Interviewer: I want to understand the surface this binder covers. The target is an acyl-ACP thioesterase-like C-terminal domain-containing protein from Sulfurimonas sp., possibly just one domain of it.

Target sequence: MDVNEKIDPITKGIYHKEFHVNRFDIDTYQHVNNIRYLQWMTESIPDDIADHYFMQSLNGRFINEAQQNDVMISCTNPLDEPGHFEHSIRSGNEGHFCAAARTIWKKKV

Starting minibinder, 76 residues: GTKFSAELDEDGILHIIGVDDDGNETRLAAKFKKVDDDLVFSMIFRPKTPSSFLIFDLRDEAMIYYENNLLHVLFQ

Co-folded model of the target and the binder:
């Protein structure tokens, strides 16, 4: 498990979705719960992949915090290897990146 | 419901195992490290069995659940 590489967030994605941050996404410290970024990344995967593949690995980093009522922009691009994707989450209100990741998906049997 | 267990090993890897009422198991291994101001992570999932929902509600903690063929991990 490599935790020394800082994955760069992509700035544009072939696949993208926007998610409104509501009060259920916020922890007791008034910040978006970090795991929500991972959820939003996985929800940007094309349905064909999500329906027939499972996530084998997820590597990334949490970069900046986001606040309630922000809009999260989740971007996803396929990489050259089938089932490999790169992701970013950025704040629509602030413009900064909140998370970046790479995922590897494998076919369901 | 689903029974969860979590262990942090001596290499700093968090192991989370969920077993549903039918005995189906899902596993996650995760490692986190602070690098400068960022929290870097790596997570590995075992091939999923046909069930289930791993829901682990941790107020002030991490919650893990499976939904729509995706393993969701909530971490604080």
């Amino acid at each position: 498990m490599d935790v020394n590489e800082k994955i760069d967030p992509i700035t544009k994605g072939i696949y993208h979705k926007e998610f409104h941050v509501n009060r259920f996404d916020i922890d007791t410290y008034q910040h978006v719960n970090n795991i929500r970024y991972l959820q939003w990344m996985t929800e940007s995967i094309p349905d064909d992949i999500a329906d027939h593949y499972f996530m084998q690995s997820l590597n990334g980093r949490f970069i900046n915090e986001a606040q309630q009522n922000d809009v999260m922009i989740s971007c996803t691009n396929p990489l050259d290897e089938p089932g490999h994707f790169e992701h970013s989450i950025r704040s629509g209100n602030e413009g900064h990146f909140c998370a970046a990741a790479r995922t590897i998906w494998k076919k369901k049997v | 419901g689903t029974k969860f267990s979590a262990e942090l090993d001596e290499d700093g890897i968090l192991h989370i195992i969920g077993v549903d009422d039918d005995g189906n198991e899902t596993r996650l291994a995760a490692k986190f490290k602070k690098v400068d101001d960022d929290l870097v992570f790596s997570m590995i999932f075992r091939p999923k069995t046909p069930s289930s929902f791993l829901i682990f509600d941790l107020r002030d903690e991490a919650m893990i659940y499976y939904e729509n063929n995706l393993l969701h991990v909530l971490f604080q």

Designer: The binder's fourth strand pairs with an exposed target strand, making backbone hydrogen bonds to Gln56, Leu58, Gly60 and Phe62. The covered surface also includes the target's N-terminal segment and Leu38 on a neighboring helix. All the structures and binding changes we discuss are computed, not measured.

Interviewer: What is the impact of D38R/F45I on binding strength?

Designer: Predicted binding drops sharply. The binder's Asp38 forms salt bridges with target Lys6 and Arg61, and its Phe45 rests against target Met55 and Gln56. The variant has no reliable docked position. Arginine beside two positive residues could be repelled, and isoleucine could fit poorly, but this trial cannot separate the two.

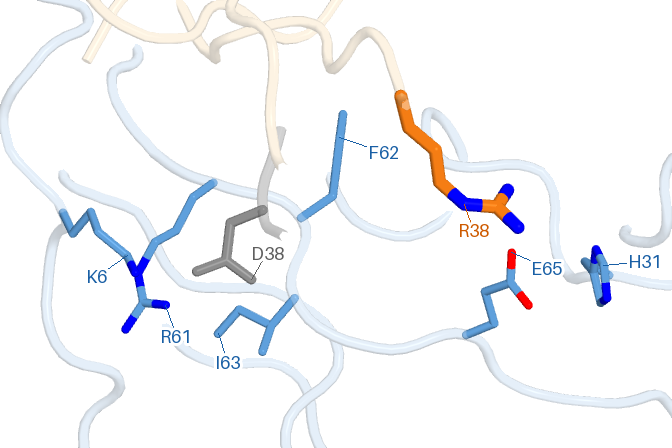
D38R laid onto the earlier pose near target Lys6 and Arg61, with the old side chain gray, the new one orange and target residues blue. Each close-up shows one of several predicted models, with close polar atoms joined by dashes; a bond that most other predictions lack is treated as absent in the text.

Interviewer: I need a binder at least as good as the running best. Does F41L clear that bar?

Designer: No, it is predicted to fall far short. The binder's Phe41 touches target Leu38 and the whole stretch from Leu58 to Phe62, with a backbone hydrogen bond to Gly60. With leucine, no convincing complex emerges. Glycine leaves room above a strand, which a broad ring probably fills better.

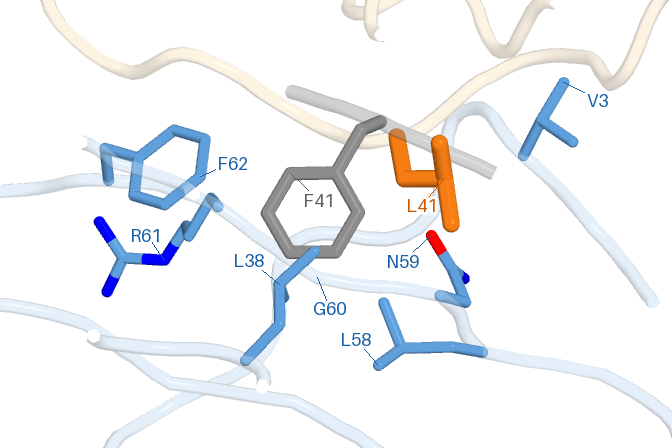
F41L beside target Leu38, Leu58, Gly60 and Phe62.

Interviewer: How would you rate I13E?

Designer: Harmful, most likely. Ile13, on the binder's second strand, leans on target Met1, whereas glutamate finds no lasting partner. The binder shifts, and its Tyr66 and Asn69 reach the backbone of target Met55 and Ala50, without making up the loss. A charge seems a poor neighbor for that methionine.

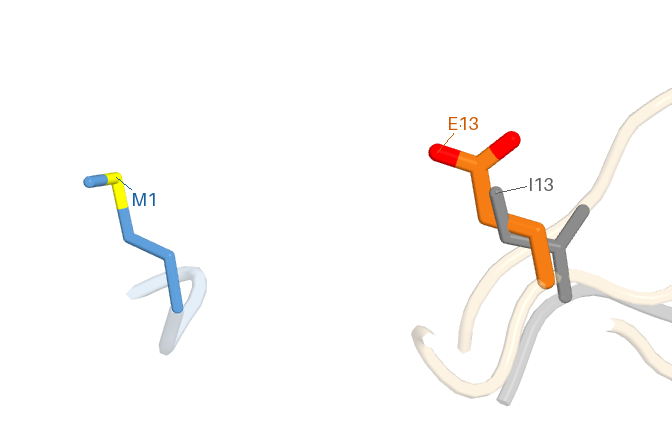
I13E next to target Met1.

Interviewer: I'm tempted to drop S52N/R59M. Would I miss a better binder?

Designer: Yes, keep it; it is predicted to bind better and becomes the running best. Neither original residue, both on the binder's helix, holds onto the target. Asn52 now hydrogen-bonds to the backbone of target Ala50, Tyr53 and Met55 and touches Phe54. Met59 nestles against Ile35, Leu38, Gln39 and Thr42 on the target helix. The binder's Pro50 and Ile64 also gain contacts. An amide suits exposed backbone and methionine suits a partly nonpolar patch, so either or both may help.

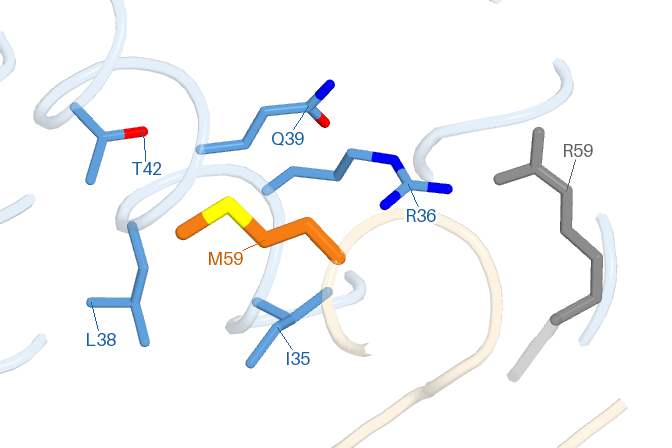
R59M near target Ile35, Leu38, Gln39 and Thr42, with the old binder laid onto the new pose.

Interviewer: What does T49I/M59R do to binding strength?

Designer: It falls steeply in the prediction. Binder loop position 49 makes no consistent contact with either side chain. Restoring Arg59 gives up the methionine's packing on the target helix, the pose moves, and binder Pro50 leaves target Phe54 and Lys108. I suspect the arginine, though T49I may contribute.

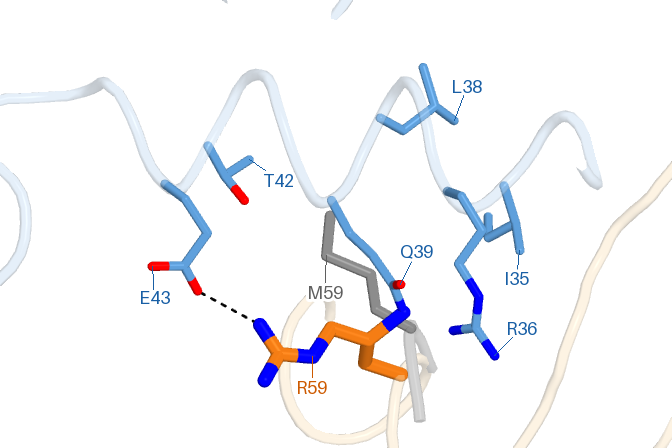
M59R facing target Ile35, Leu38, Gln39 and Thr42.

Interviewer: Does L39F at least match the running best?

Designer: No, it is expected to bind much worse. The binder's Leu39 both packs against target Phe62 and pairs with its backbone. Phenylalanine keeps only the backbone bond, and binder Phe41 loses touch with target Asn59. The ring may be too bulky for this end of the strand.

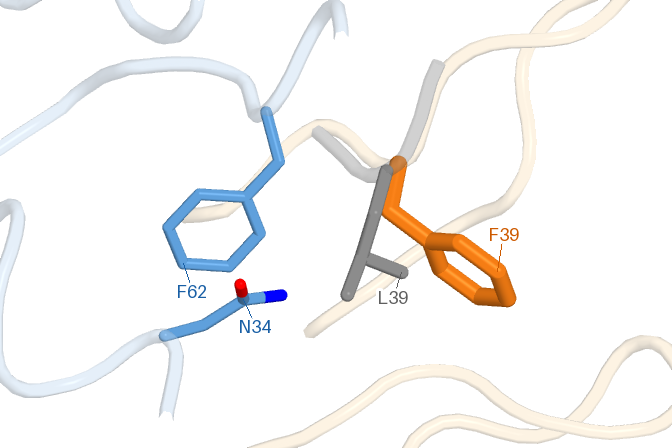
L39F near target Asn34 and Phe62.

Interviewer: Rate F45W as a modification.

Designer: Very harmful, by the prediction. Tryptophan retains the packing on target Met55 and the backbone bond to Gln56, but no longer packs against Gln56. Binder Pro50 also parts from target Lys108. These are modest changes for such a large decline, though the double ring may fit awkwardly.

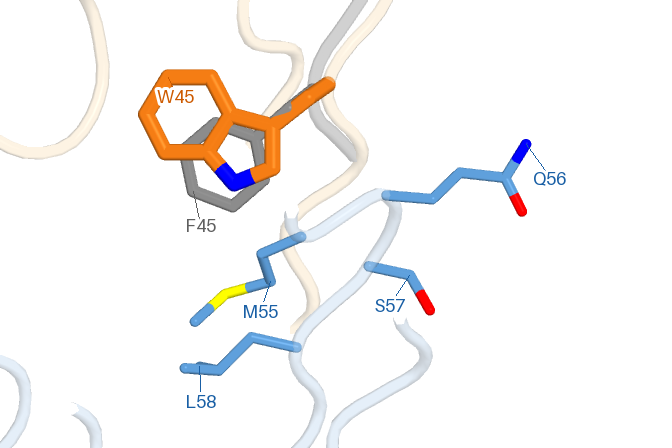
F45W beside target Met55 and Gln56.

Interviewer: Would dropping F41L/E67R cost me a better binder?

Designer: No, drop it; computed binding declines heavily. Besides the Phe41 ring, this removes the binder's Glu67, which hydrogen-bonds to target His31 in the running best. The variant cannot be placed with confidence. F41L did that alone earlier, so we learn little about Arg67.

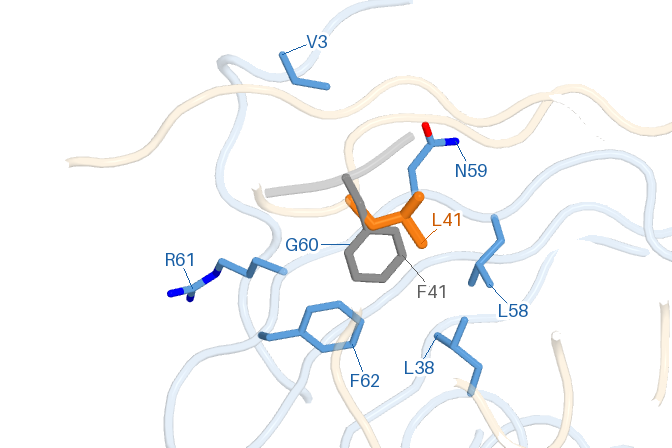
F41L laid onto the earlier pose, near target Leu38, Gly60 and Phe62.

Interviewer: How does D36P/E67D affect binding strength?

Designer: A large decrease is predicted. The binder's Asp36 forms a salt bridge with target Lys6, and its Glu67 bonds to target His31; the variant has no dependable pose. Proline removes a charge and constrains the loop, while aspartate shortens the reach at 67. This trial alone cannot assign the blame.

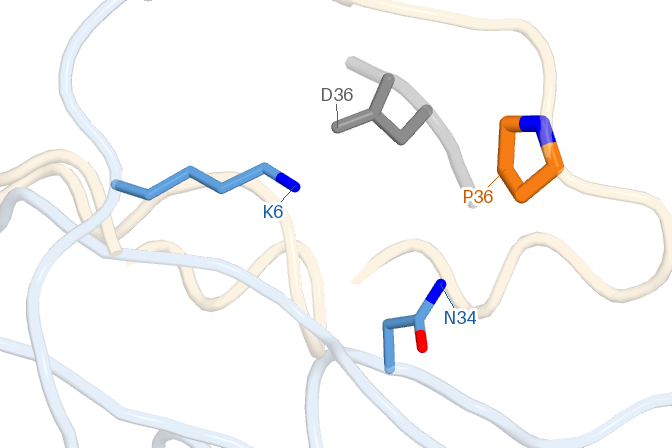
D36P laid onto the earlier pose, near target Lys6 and Asn34.

Interviewer: Is F45L as good as the running best?

Designer: No, its predicted binding falls short. Leucine keeps the binder's backbone bond and packing with target Gln56 but misses Met55, and binder Pro50 again loses target Lys108. Phenylalanine seems to have the shape to cover both strand residues, where leucine and tryptophan each manage one.

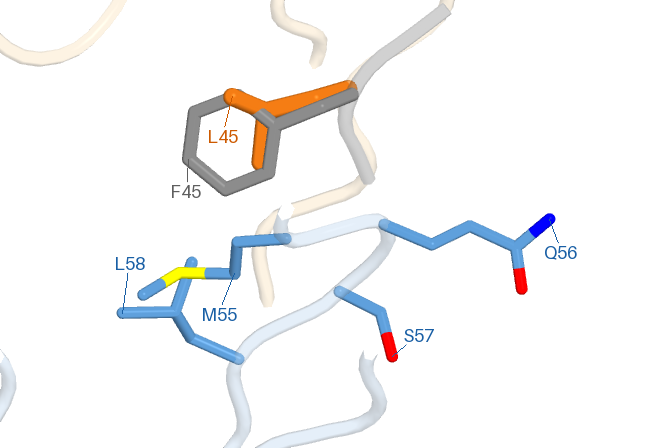
F45L beside target Met55 and Gln56.

Interviewer: What is your rating of P50E/L74F?

Designer: Probably harmful to binding. The binder's Pro50 sits against target Phe54 and Lys108. Glutamate keeps Phe54 and trades Lys108 for a hydrogen bond to the Val109 backbone. Binder position 74 has no stable target contact either way. Losing proline's rigidity could matter, but so could the new ring's effect on the binder's fold.

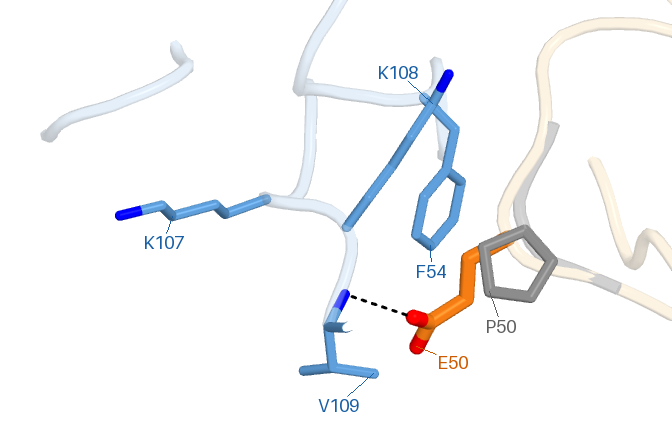
P50E near target Phe54, Lys108 and Val109.

Interviewer: Suppose I leave out R27E/F53K. Am I missing a better binder?

Designer: Yes, it is modelled to bind better, and both mutations carry forward. Binder position 27 is on the third strand and 53 is on the helix. Neither engages the target consistently before or after, so the contacts don't explain the gain.

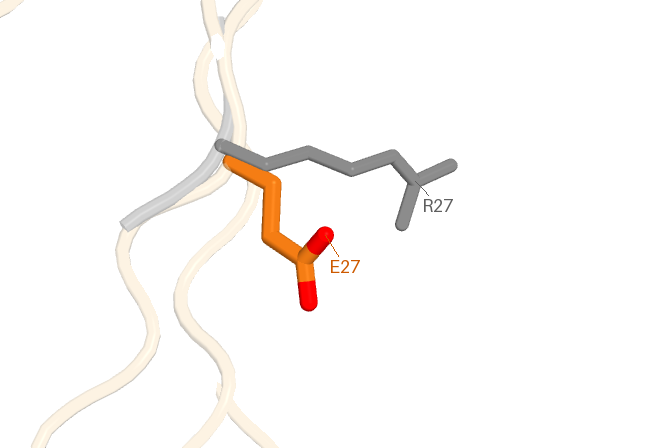
R27E, with no target residue close enough to be drawn.

Interviewer: What impact does E67D have by itself?

Designer: Predicted binding is essentially unaffected, and the running best keeps Glu67. The shorter aspartate still touches target His31 but loses the hydrogen bond, which therefore looks dispensable. That points toward D36P as the trouble in the earlier pair, although the background has since changed.

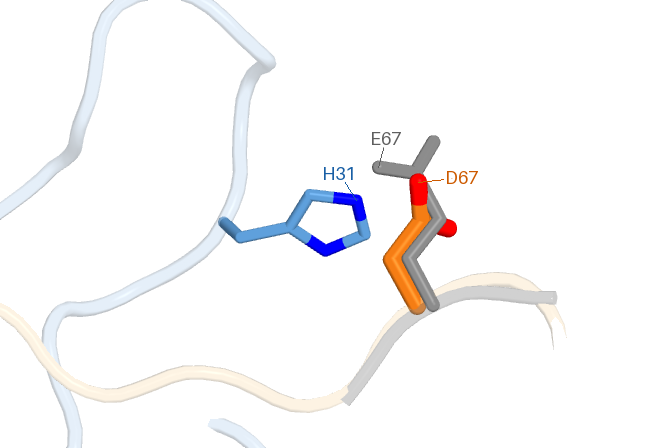
E67D next to target His31.

Interviewer: Does M63Y/Y66V meet the standard of the running best?

Designer: Yes, it roughly matches it in the prediction, but does not replace it. On the binder's helix, Met63 contacts target Asp27 and Asn33. Tyrosine keeps Asn33 and hydrogen-bonds to the backbone of target His31. Binder Tyr66 has no regular partner, and valine only grazes target His31 and Asn34. This edge appears tolerant, unless the two effects cancel.

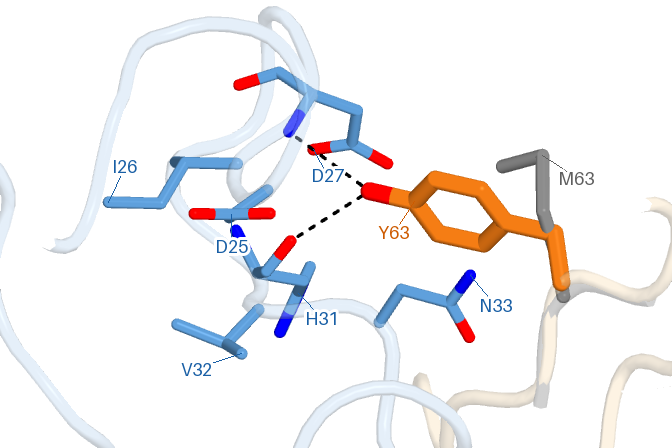
M63Y near target Asp27, His31 and Asn33.

Interviewer: How do you rate S42K?

Designer: Beneficial, most likely, and it becomes the running best. Ser42, on the binder's pairing strand, touches target Met1 and hydrogen-bonds to Asn59. Lysine gives up that bond but lies along target Met1, Asp2, Val3 and Asn59, bonding to the Asp2 backbone. Its length plausibly helps hold the target's N-terminus. Binder Ile55 and Phe56 also gain packing around target Phe54, Met55 and Thr42, while a few other contacts go, including binder Met43 with target Leu38.

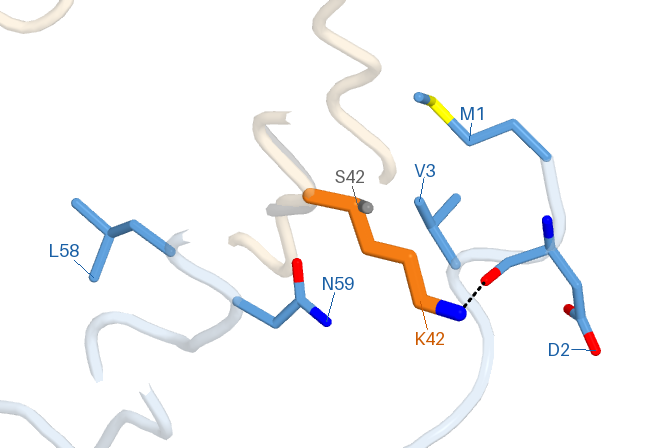
S42K among target Met1, Asp2, Val3 and Asn59.

Interviewer: If I discard K33D/K42S, do I lose a better binder?

Designer: No, discard it; predicted binding declines. The binder's Lys33 touches target Val3 and hydrogen-bonds to Asn4, and aspartate keeps only Val3. Ser42 regains its bond to target Asn59 but releases Asp2 and Val3, and the new packing by binder Ile55 and Phe56 disappears. Undoing Lys42 could account for the decline, so the cost of K33D is uncertain.

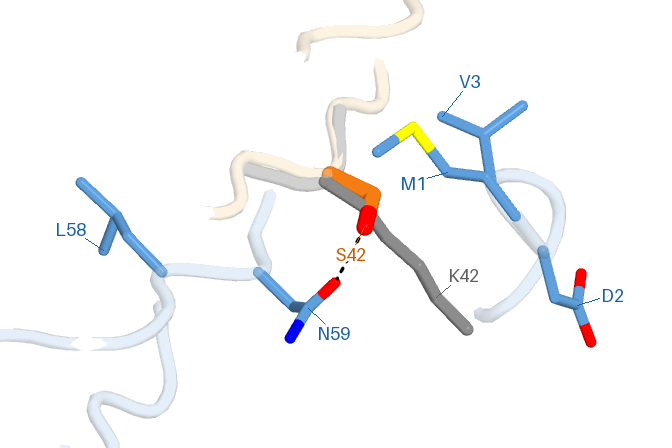
K42S near target Met1, Asp2, Val3 and Asn59.

Interviewer: And the impact of V35A on binding strength?

Designer: It is predicted to decrease. Val35, on the binder's third strand, packs against target Lys6, which alanine scarcely reaches. Binder Ile55 and Phe56 again lose contacts, although Met43 and Met59 gain some. Valine probably supports the lysine's hydrocarbon stem, and it also favors a strand more than alanine does.

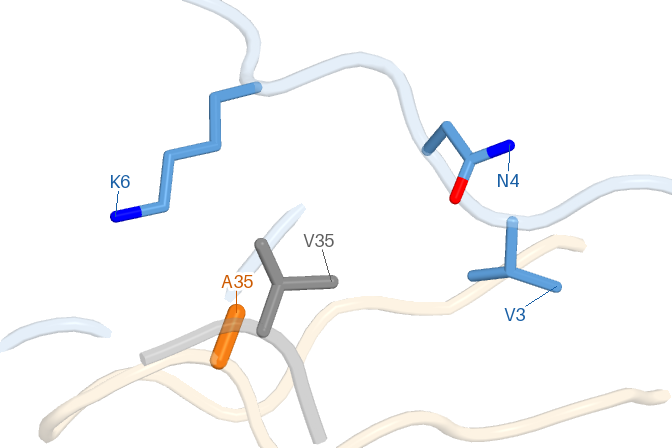
V35A near target Val3, Asn4 and Lys6.

Interviewer: Which design comes out best overall?

Designer: The one carrying R27E/S42K/S52N/F53K/R59M, which is predicted to bind far better than the start, with a confidently modelled interface.

Final sequence: GTKFSAELDEDGILHIIGVDDDGNETELAAKFKKVDDDLVFKMIFRPKTPSNKLIFDLMDEAMIYYENNLLHVLFQ

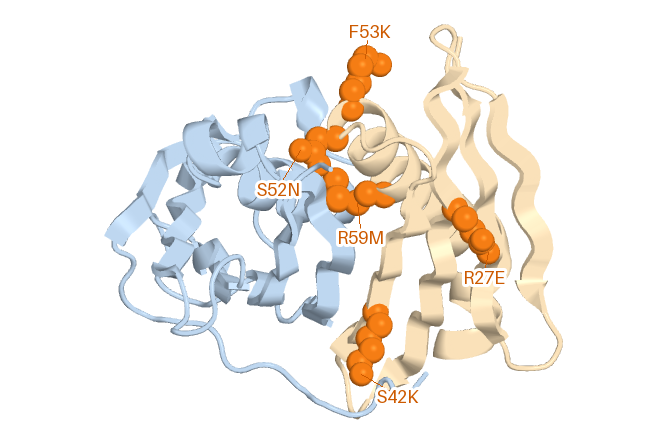
The final complex, with the target pale blue, the binder pale orange and side chains that differ from the start as orange spheres.

Interviewer: So what does this target want from a binder?

Designer: The predictions favor a strand paired with the target's Gln56 to Phe62, carrying leucine at binder position 39 and phenylalanine at 41 and 45. Around the target's N-terminus, they favor nonpolar Ile13 and Val35 and a long Lys42 on the binder. Acidic Asp36 and Asp38 face target Lys6, with Asp38 also reaching Arg61, though neither was changed alone. On the binder's helix, the favored pair is Asn52 against exposed target backbone and Met59 against the target helix. Glu27 and Lys53 help as a pair for reasons that remain unclear.

The predictions argue against enlarging the binder's Leu39, shrinking Phe41 or Val35, resizing Phe45 in either direction, or putting glutamate at 13. With less certainty, they also discourage removing the two aspartates, replacing Pro50 or returning arginine to 59.